# Side-chain changes in a nanobody directed at a helical surface of DsrE

The binder covered a helical surface of the sulfur reduction protein DsrE from Weeksellaceae, where isoleucines lie among glutamates and lysines. All structures and binding effects described here were computed rather than measured, and they may be mistaken.

Target sequence (possibly a single domain): MKKTLLMIALVTSFTAQANNKQELNKIESFSLLKKKGKYAIMVQNKTMLISSIITGEEMLKNNSKAHFEIVLIASVVKDIAEDNELKEIMKKANEIGIKFTSCEFAMNKLGVKKNQYLDFVQTTPNAFIYLFELQEKGFNQIIL

Starting nanobody sequence: EVQLVESGGGLVQAGGSLRLSCVASGINISGRLLAWYRQPPGNERDWVATILPIFSVYADSVKGRFTVSRDNAKNTLYLQMNSLEPEDTATYYCWDFADDIWGQGTLVTVSS

In silico complex, binder last:
């Protein structure tokens, strides 16, 4: 029922686009996302990391008090140590409030040291255990 | 079919400026991650600048001198290059992250 009402509102804004952007914005402002919601996304490669950062930008723009965290596993833990483009993207993402946590188990397997990371990147011994702990703290999670 | 076409390269004296354009077809660039890379003669491709929906990021070698921007109405990515140095001599390419598509490149030569 809510999805149907949202679709009807979007269709009406489509037919009167310039003057009805304010109505569409009002409908979007009643999003199901909480103002202080807690979110975590687990990512394992550069493509998923970049897509998650773009998502976090949008969510924090609309819910600036939310907690948005990206948990990094697998090969991407090495990419964020060595890829200058990713490092610059992560600096900006951190400035807007996106948090990053890397898996030490994956870092050890790939020979990555914490001092290769930007200073705001947190680490945790085991990302899966960390995600369970976040779930018990009420985080909404997406695993990519 | 997605295509990116760069233009605006040429010969410029050190200290000068150029503005590169990358016209996209087959995609809408709004909301996409797009980037500029460059390949100096005889060298590997180097990252220059990237634009995301809300912010842009730059390689250290070009910070403060280069600015990436986009015009969604013209479906065009720009690179404004100021205070050019001979070390900026390269073929410049635009790149679309989502489709992993490169343009053909535009040559920039900076003379002393």
């Amino acid at each position: 029922m809510k999805k149907t009402l949202l679709m009807i509102a979007l269709v009406t804004s489509f037919t009167a686009q310039a003057n009805n952007k304010q109505e569409l914005n009002k409908i979007e402002s009643f999003s199901l996302l909480k103002k202080k919601g807690k979110y975590a996304i687990m990512v394992q490669n550069k493509t998923m990391l970049i897509s998650s950062i773009i998502t976090g930008e949008e969510m924090l723009k609309n819910n600036s008090k939310a907690h948005f965290e990206i948990v990094l596993i697998a090969s991407v833990v090495k990419d964020i140590a060595e890829d200058n483009e990713l490092k610059e993207i992560m600096k900006k993402a951190n400035e807007i409030g996106i948090k990053f946590t890397s898996c030490e188990f994956a870092m050890n397997k790939l020979g990555v040291k914490k001092n290769q990371y930007l200073d705001f990147v947190q680490t945790t011994p085991n990302a899966f255990i960390y995600l369970f702990e976040l779930q018990e703290k009420g985080f909404n999670q997406i695993i990519l | 079919e997605v295509q990116l076409v760069e233009s605006g390269g040429g010969l410029v004296q050190a200290g000068g400026s150029l503005r590169l354009s990358c016209v996209a077809s087959g995609i809408n660039i709004s909301g996409r991650l797009l980037a500029w890379y460059r390949q100096p003669p005889g060298n590997e491709r180097d990252w220059v600048a990237t634009i995301l929906p809300i912010f842009s990021v730059y390689a250290d070698s070009v910070k403060g001198r280069f600015t990436v921007s986009r015009d969604n109405a013209k479906n065009t990515l720009y690179l404004q290059m100021n205070s050019l140095e001979p070390e900026d001599t390269a073929t410049y390419y635009c790149w679309d992250f989502a489709d992993d598509i490169w343009g053909q490149g535009t040559l920039v030569t900076v003379s002393s």

Residues are numbered sequentially along each chain, without an antibody numbering scheme. Each design was compared with its parent, the best design up to that point. Changes always refer to the binder.

## The CDR2 and CDR3 contacts

Seemingly, the P53D variant's predicted affinity was far lower than the parent's. This CDR2 proline had only grazed target I54 and E57, and the variant could not be placed reliably on the target. Aspartate may have been repelled by E57, or the loop may have needed proline's rigidity.

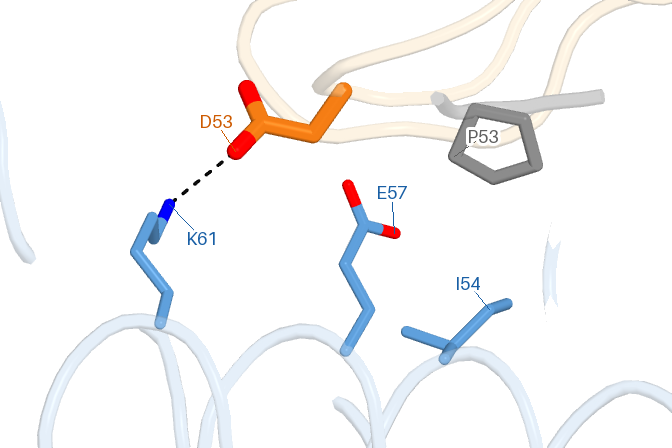
P53D is shown near target I54, E57 and K61, with the old side chain gray, the new one orange and target residues blue, as in all close-ups. Here and below, any dashes link polar atoms that lie close in one sampled model; the text counts only contacts that most of the models share.

If V57K was made, binding was expected to be much poorer. The CDR2 valine had rested against target E88, I89 and K92, and no dependable binding mode emerged with lysine. Although a glutamate was nearby, a long, charged chain probably suited I89 and K92 poorly.

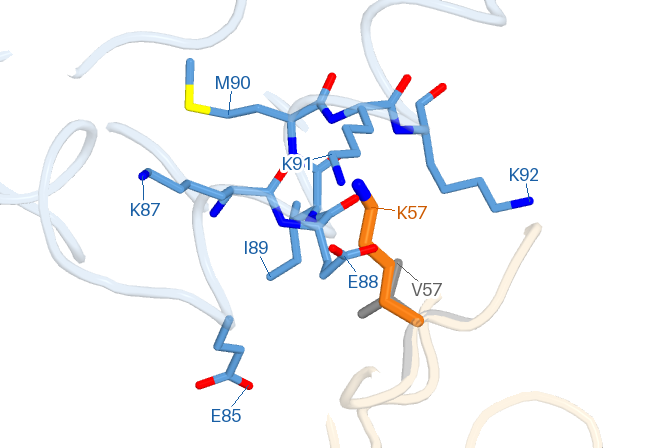
V57K is laid onto the parent's pose among target residues including E88, I89 and K92.

With F97S, the modelled affinity fell. The CDR3 phenylalanine had covered target T47 and I50, whereas serine made no lasting contact, probably being too small and polar to replace the ring.

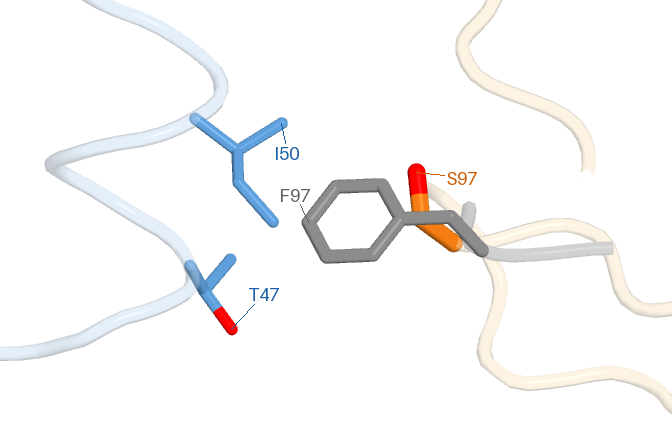
F97S is shown beside target T47 and I50.

The I54A variant's computed affinity was higher than the parent's. Alanine at this CDR2 position still lay against target E57, as isoleucine had. Elsewhere, binder T50 gained packing against target E85, while framework W47 lost touch with target N84. Removing a side chain branched close to the backbone may have let the loop settle differently. This design became the parent.

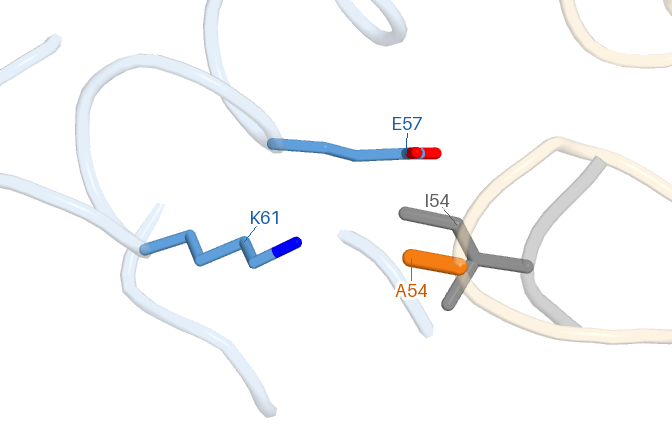
I54A is shown beside target E57 and K61.

If L52I was made, binding was predicted to be poorer. The CDR2 leucine had met target I89, but isoleucine met target I54 instead, and the contacts of binder P53 with target I54 and binder F55 with target E57 disappeared. Since the two side chains are isomers, shape evidently mattered here.

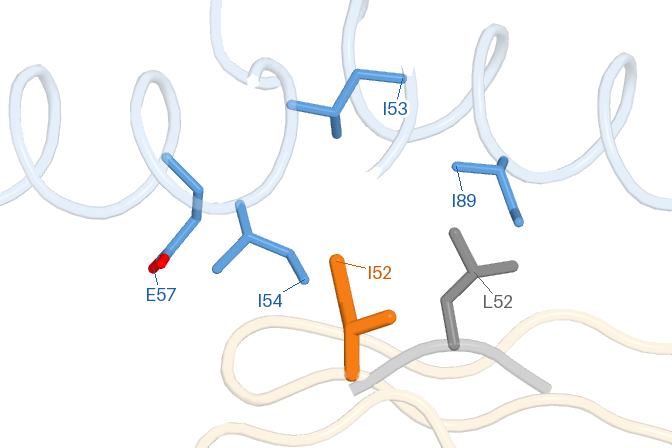
L52I is shown among target I53, I54, E57 and I89.

## CDR2 and the neighbouring CDR1

With L52Y/F55E/V57D, the predicted affinity fell sharply. All three original CDR2 residues had touched target I89, and the variant's position on the target was uncertain. Placing acids near that hydrophobic patch and target E57 and E88 was plausibly costly, although no single change could be blamed.

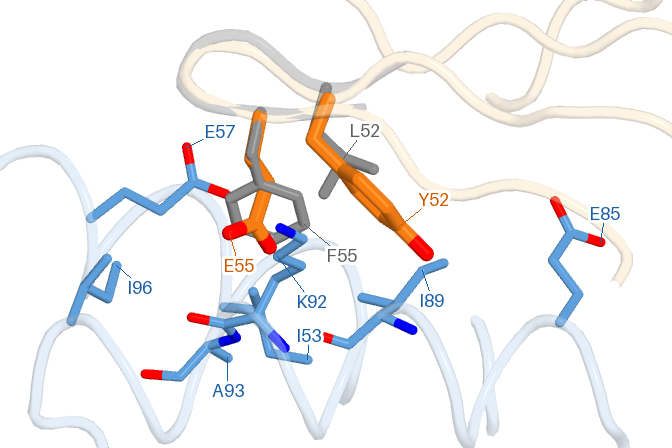
F55E and L52Y are laid onto the parent's pose near target residues including E57, I89 and K92.

The G31R/L33K/F55Y variant's affinity appeared far lower in the model. In CDR1, G31 had brushed target I54 and L33 had covered target I50, while F55 had lain against target E57, I89, K92 and A93. No credible complex was obtained. Positive charges facing isoleucines were a possible cause, but the effects were not separated.

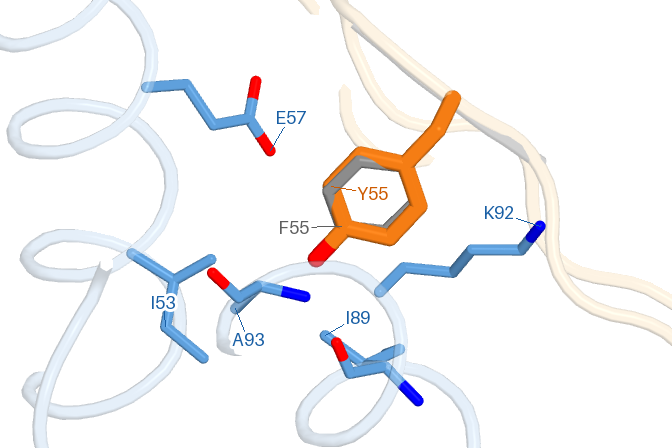
F55Y is laid onto the parent's pose near target I53, E57, I89, K92 and A93.

If R32N was made, binding was expected to be comparable. Neither side chain at this CDR1 position made a persistent target contact, consistent with a place outside the interface. The parent was retained.

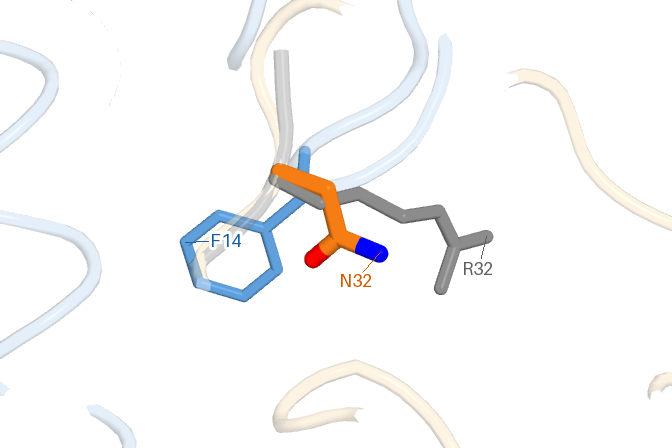
R32N is shown near target F14, with the old binder laid onto the new pose.

With G31E/V57A/F97V, the computed affinity dropped steeply. The variant, which had no reliable placement, put an acid by target I54 and shortened the side chains that had covered target I89 and I50. Lost hydrophobic packing may have contributed, though each change's share was unknown.

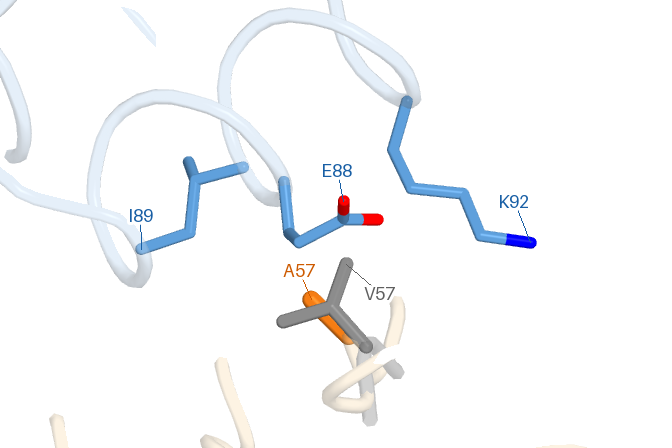
V57A is shown beside target E88, I89 and K92.

The G31S/P53W/Y58E variant's predicted affinity was far below the parent's. Binder G31 had grazed target I54, P53 had rested on it, and Y58 in CDR2 had lightly touched target E88. The model found no convincing arrangement. Crowding by tryptophan and repulsion between glutamates were both possible explanations.

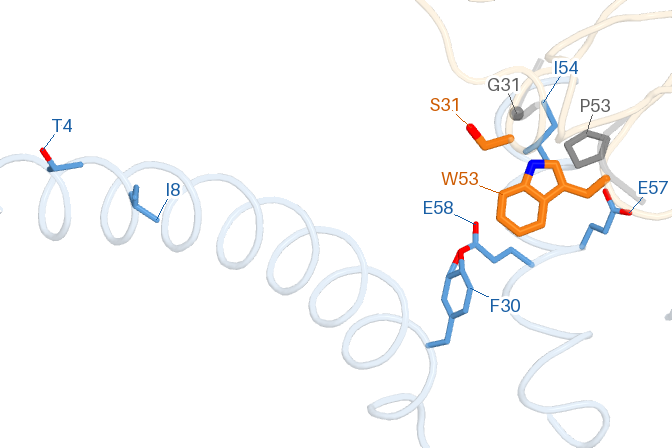
P53W and G31S are shown with target residues including I54, E57 and E58.

## The charged rim

If Y58R was made, binding was predicted to be poorer. Arginine, like tyrosine, made only marginal contact with target E88 and formed no salt bridge. The contacts did not explain the decline.

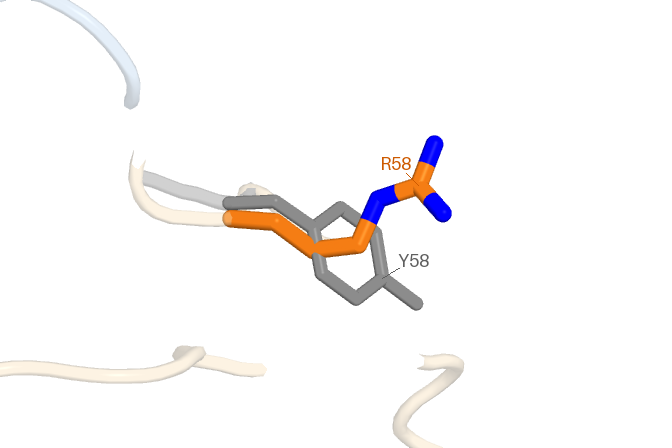
Y58R is shown with no target residue close enough to be drawn.

With F55D, the modelled affinity fell. Aspartate formed a salt bridge with target K92 but gave up the ring's contacts with target E57, I89 and A93. The binder shifted, so that W47 regained target N84, while L33 left target I50 and A54 left target E57. The ion pair apparently could not compensate for the lost packing.

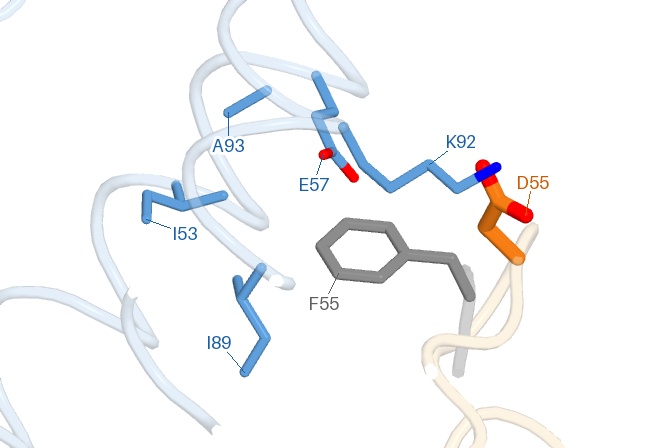
F55D is shown among target I53, E57, I89, K92 and A93.

Seemingly, the R32I/F55Y/D99S variant's predicted affinity was higher than the parent's. Tyrosine kept the packing against target E57 and K92, exchanged I89 and A93 for I96, and added a hydrogen bond to E57. Binder W47 recovered target N84, and binder A54 lost target E57.

Positions 32 and 99, the latter in CDR3, made no stable contact before or after. Tyrosine's combination of ring and hydroxyl was therefore a plausible source of the gain, but it was never tested alone and had also been present in the much poorer G31R/L33K/F55Y design. All three changes were carried forward.

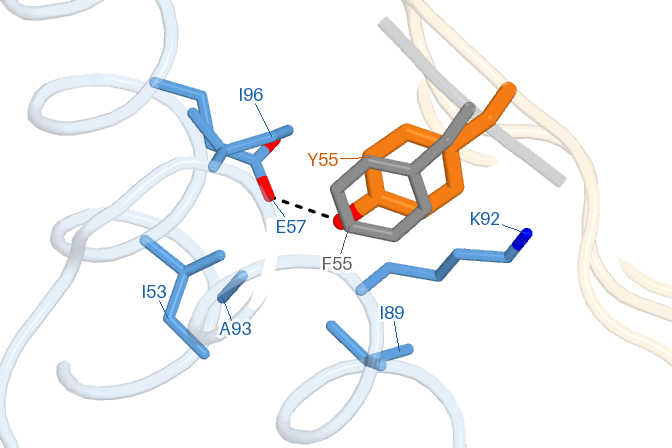
F55Y is shown among target I53, E57, I89, K92, A93 and I96.

## The base and tip of CDR2

If T50R was made, binding was expected to be far poorer. The threonine at the base of CDR2 had packed against target E85 and hydrogen-bonded to it. Arginine could in principle pair with glutamate, yet no trustworthy complex resulted, suggesting that the space suited only a short side chain.

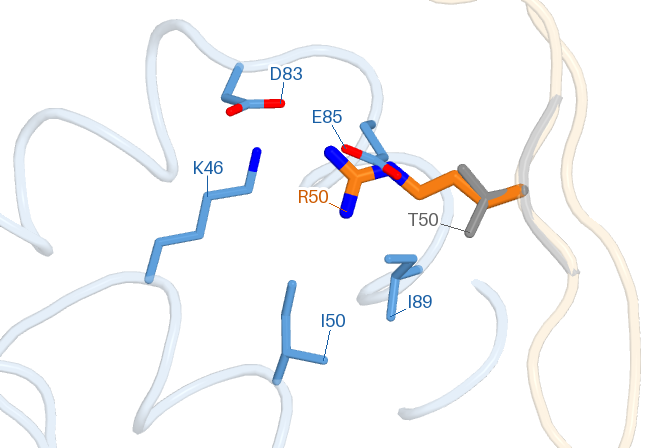
T50R is laid onto the parent's pose near target residues including I50, E85 and I89.

With L33R/L52V/Y55H, the predicted affinity fell greatly. The replaced residues had supplied packing against target I50, I89 and I96 and a hydrogen bond to target E57. The variant had no well-defined binding mode. Added charge and smaller side chains may both have hurt, but their effects could not be told apart.

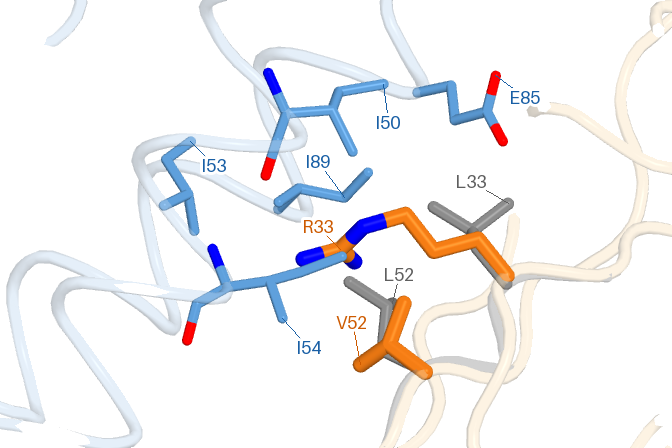
L33R and L52V are laid onto the parent's pose near target residues including I50, I54 and I89.

The P53M variant's computed affinity was much lower than the parent's. Proline had rested against target I54, and the methionine variant could not be positioned with confidence. Because a hydrophobic replacement fared as badly as an acidic one, proline's compact shape or its restraint of the backbone probably mattered.

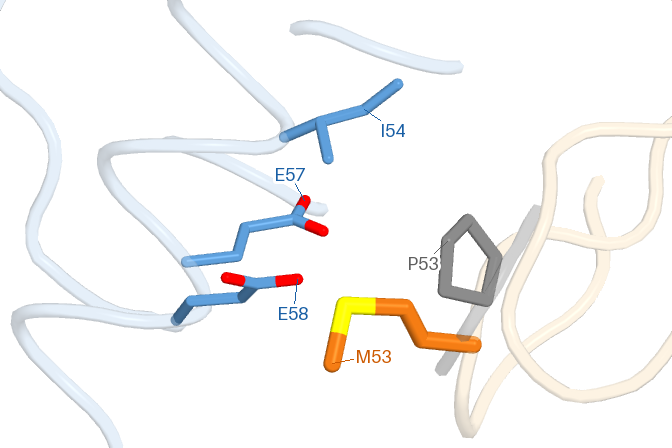
P53M is shown near target I54, E57 and E58.

If A54L was made, binding was predicted to be better. Alanine no longer made a steady contact in this parent, whereas leucine reached target E57 and K61, presumably lying along their aliphatic portions. Binder L33 moved from target I50 to target I54, and binder T50 lost its packing against target E85 but kept the hydrogen bond. Leucine branches farther from the backbone than the original isoleucine, which may have given reach without crowding the loop. The change was kept.

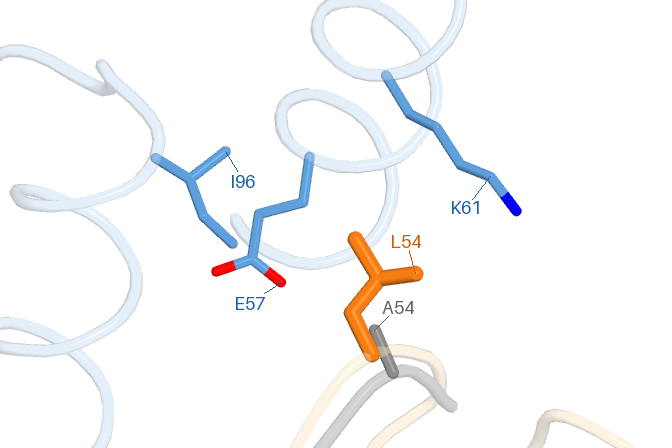
A54L is shown beside target E57, K61 and I96.

## The interface as a whole

The best design carried R32I/I54L/F55Y/D99S relative to the start. It was predicted to bind far better than the starting nanobody, and its interface was modelled with confidence.

Final sequence: EVQLVESGGGLVQAGGSLRLSCVASGINISGILLAWYRQPPGNERDWVATILPLYSVYADSVKGRFTVSRDNAKNTLYLQMNSLEPEDTATYYCWDFASDIWGQGTLVTVSS

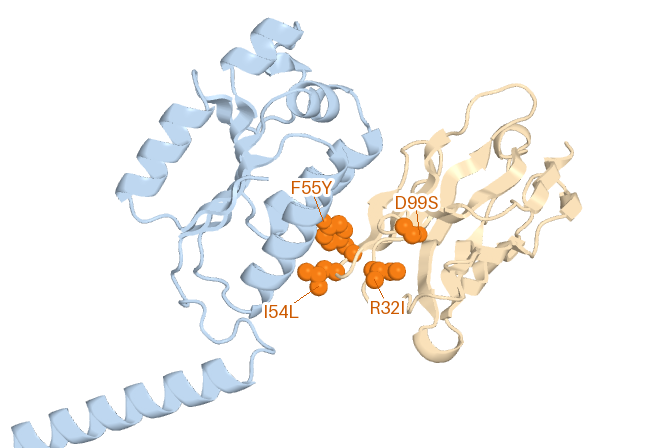
The final complex is shown with the target pale blue, the binder pale orange and the side chains that differ from the start as orange spheres.

The predictions favored hydrophobic cover for the target's isoleucines, with binder L33 and P53 on I54, L52 and V57 on I89, and the ring of F97 on T47 and I50. At the rim, they favored leucine at binder position 54 against target E57 and K61, and an aromatic residue at 55, possibly best a tyrosine that hydrogen-bonds to E57. Target E85 was suited by the short, polar binder T50. Framework Y37 also hydrogen-bonded to E85, W47 lay against target N84, E85 and E88, and K63 formed a salt bridge with E88, although these framework residues were never varied.

The predictions disfavored replacing P53, changing the branching at 52, or removing the ring at 55 or 97. Above all, they disfavored answering this target's charges with new charges, since every design that introduced one at the interface was predicted to bind less well, even when a salt bridge formed.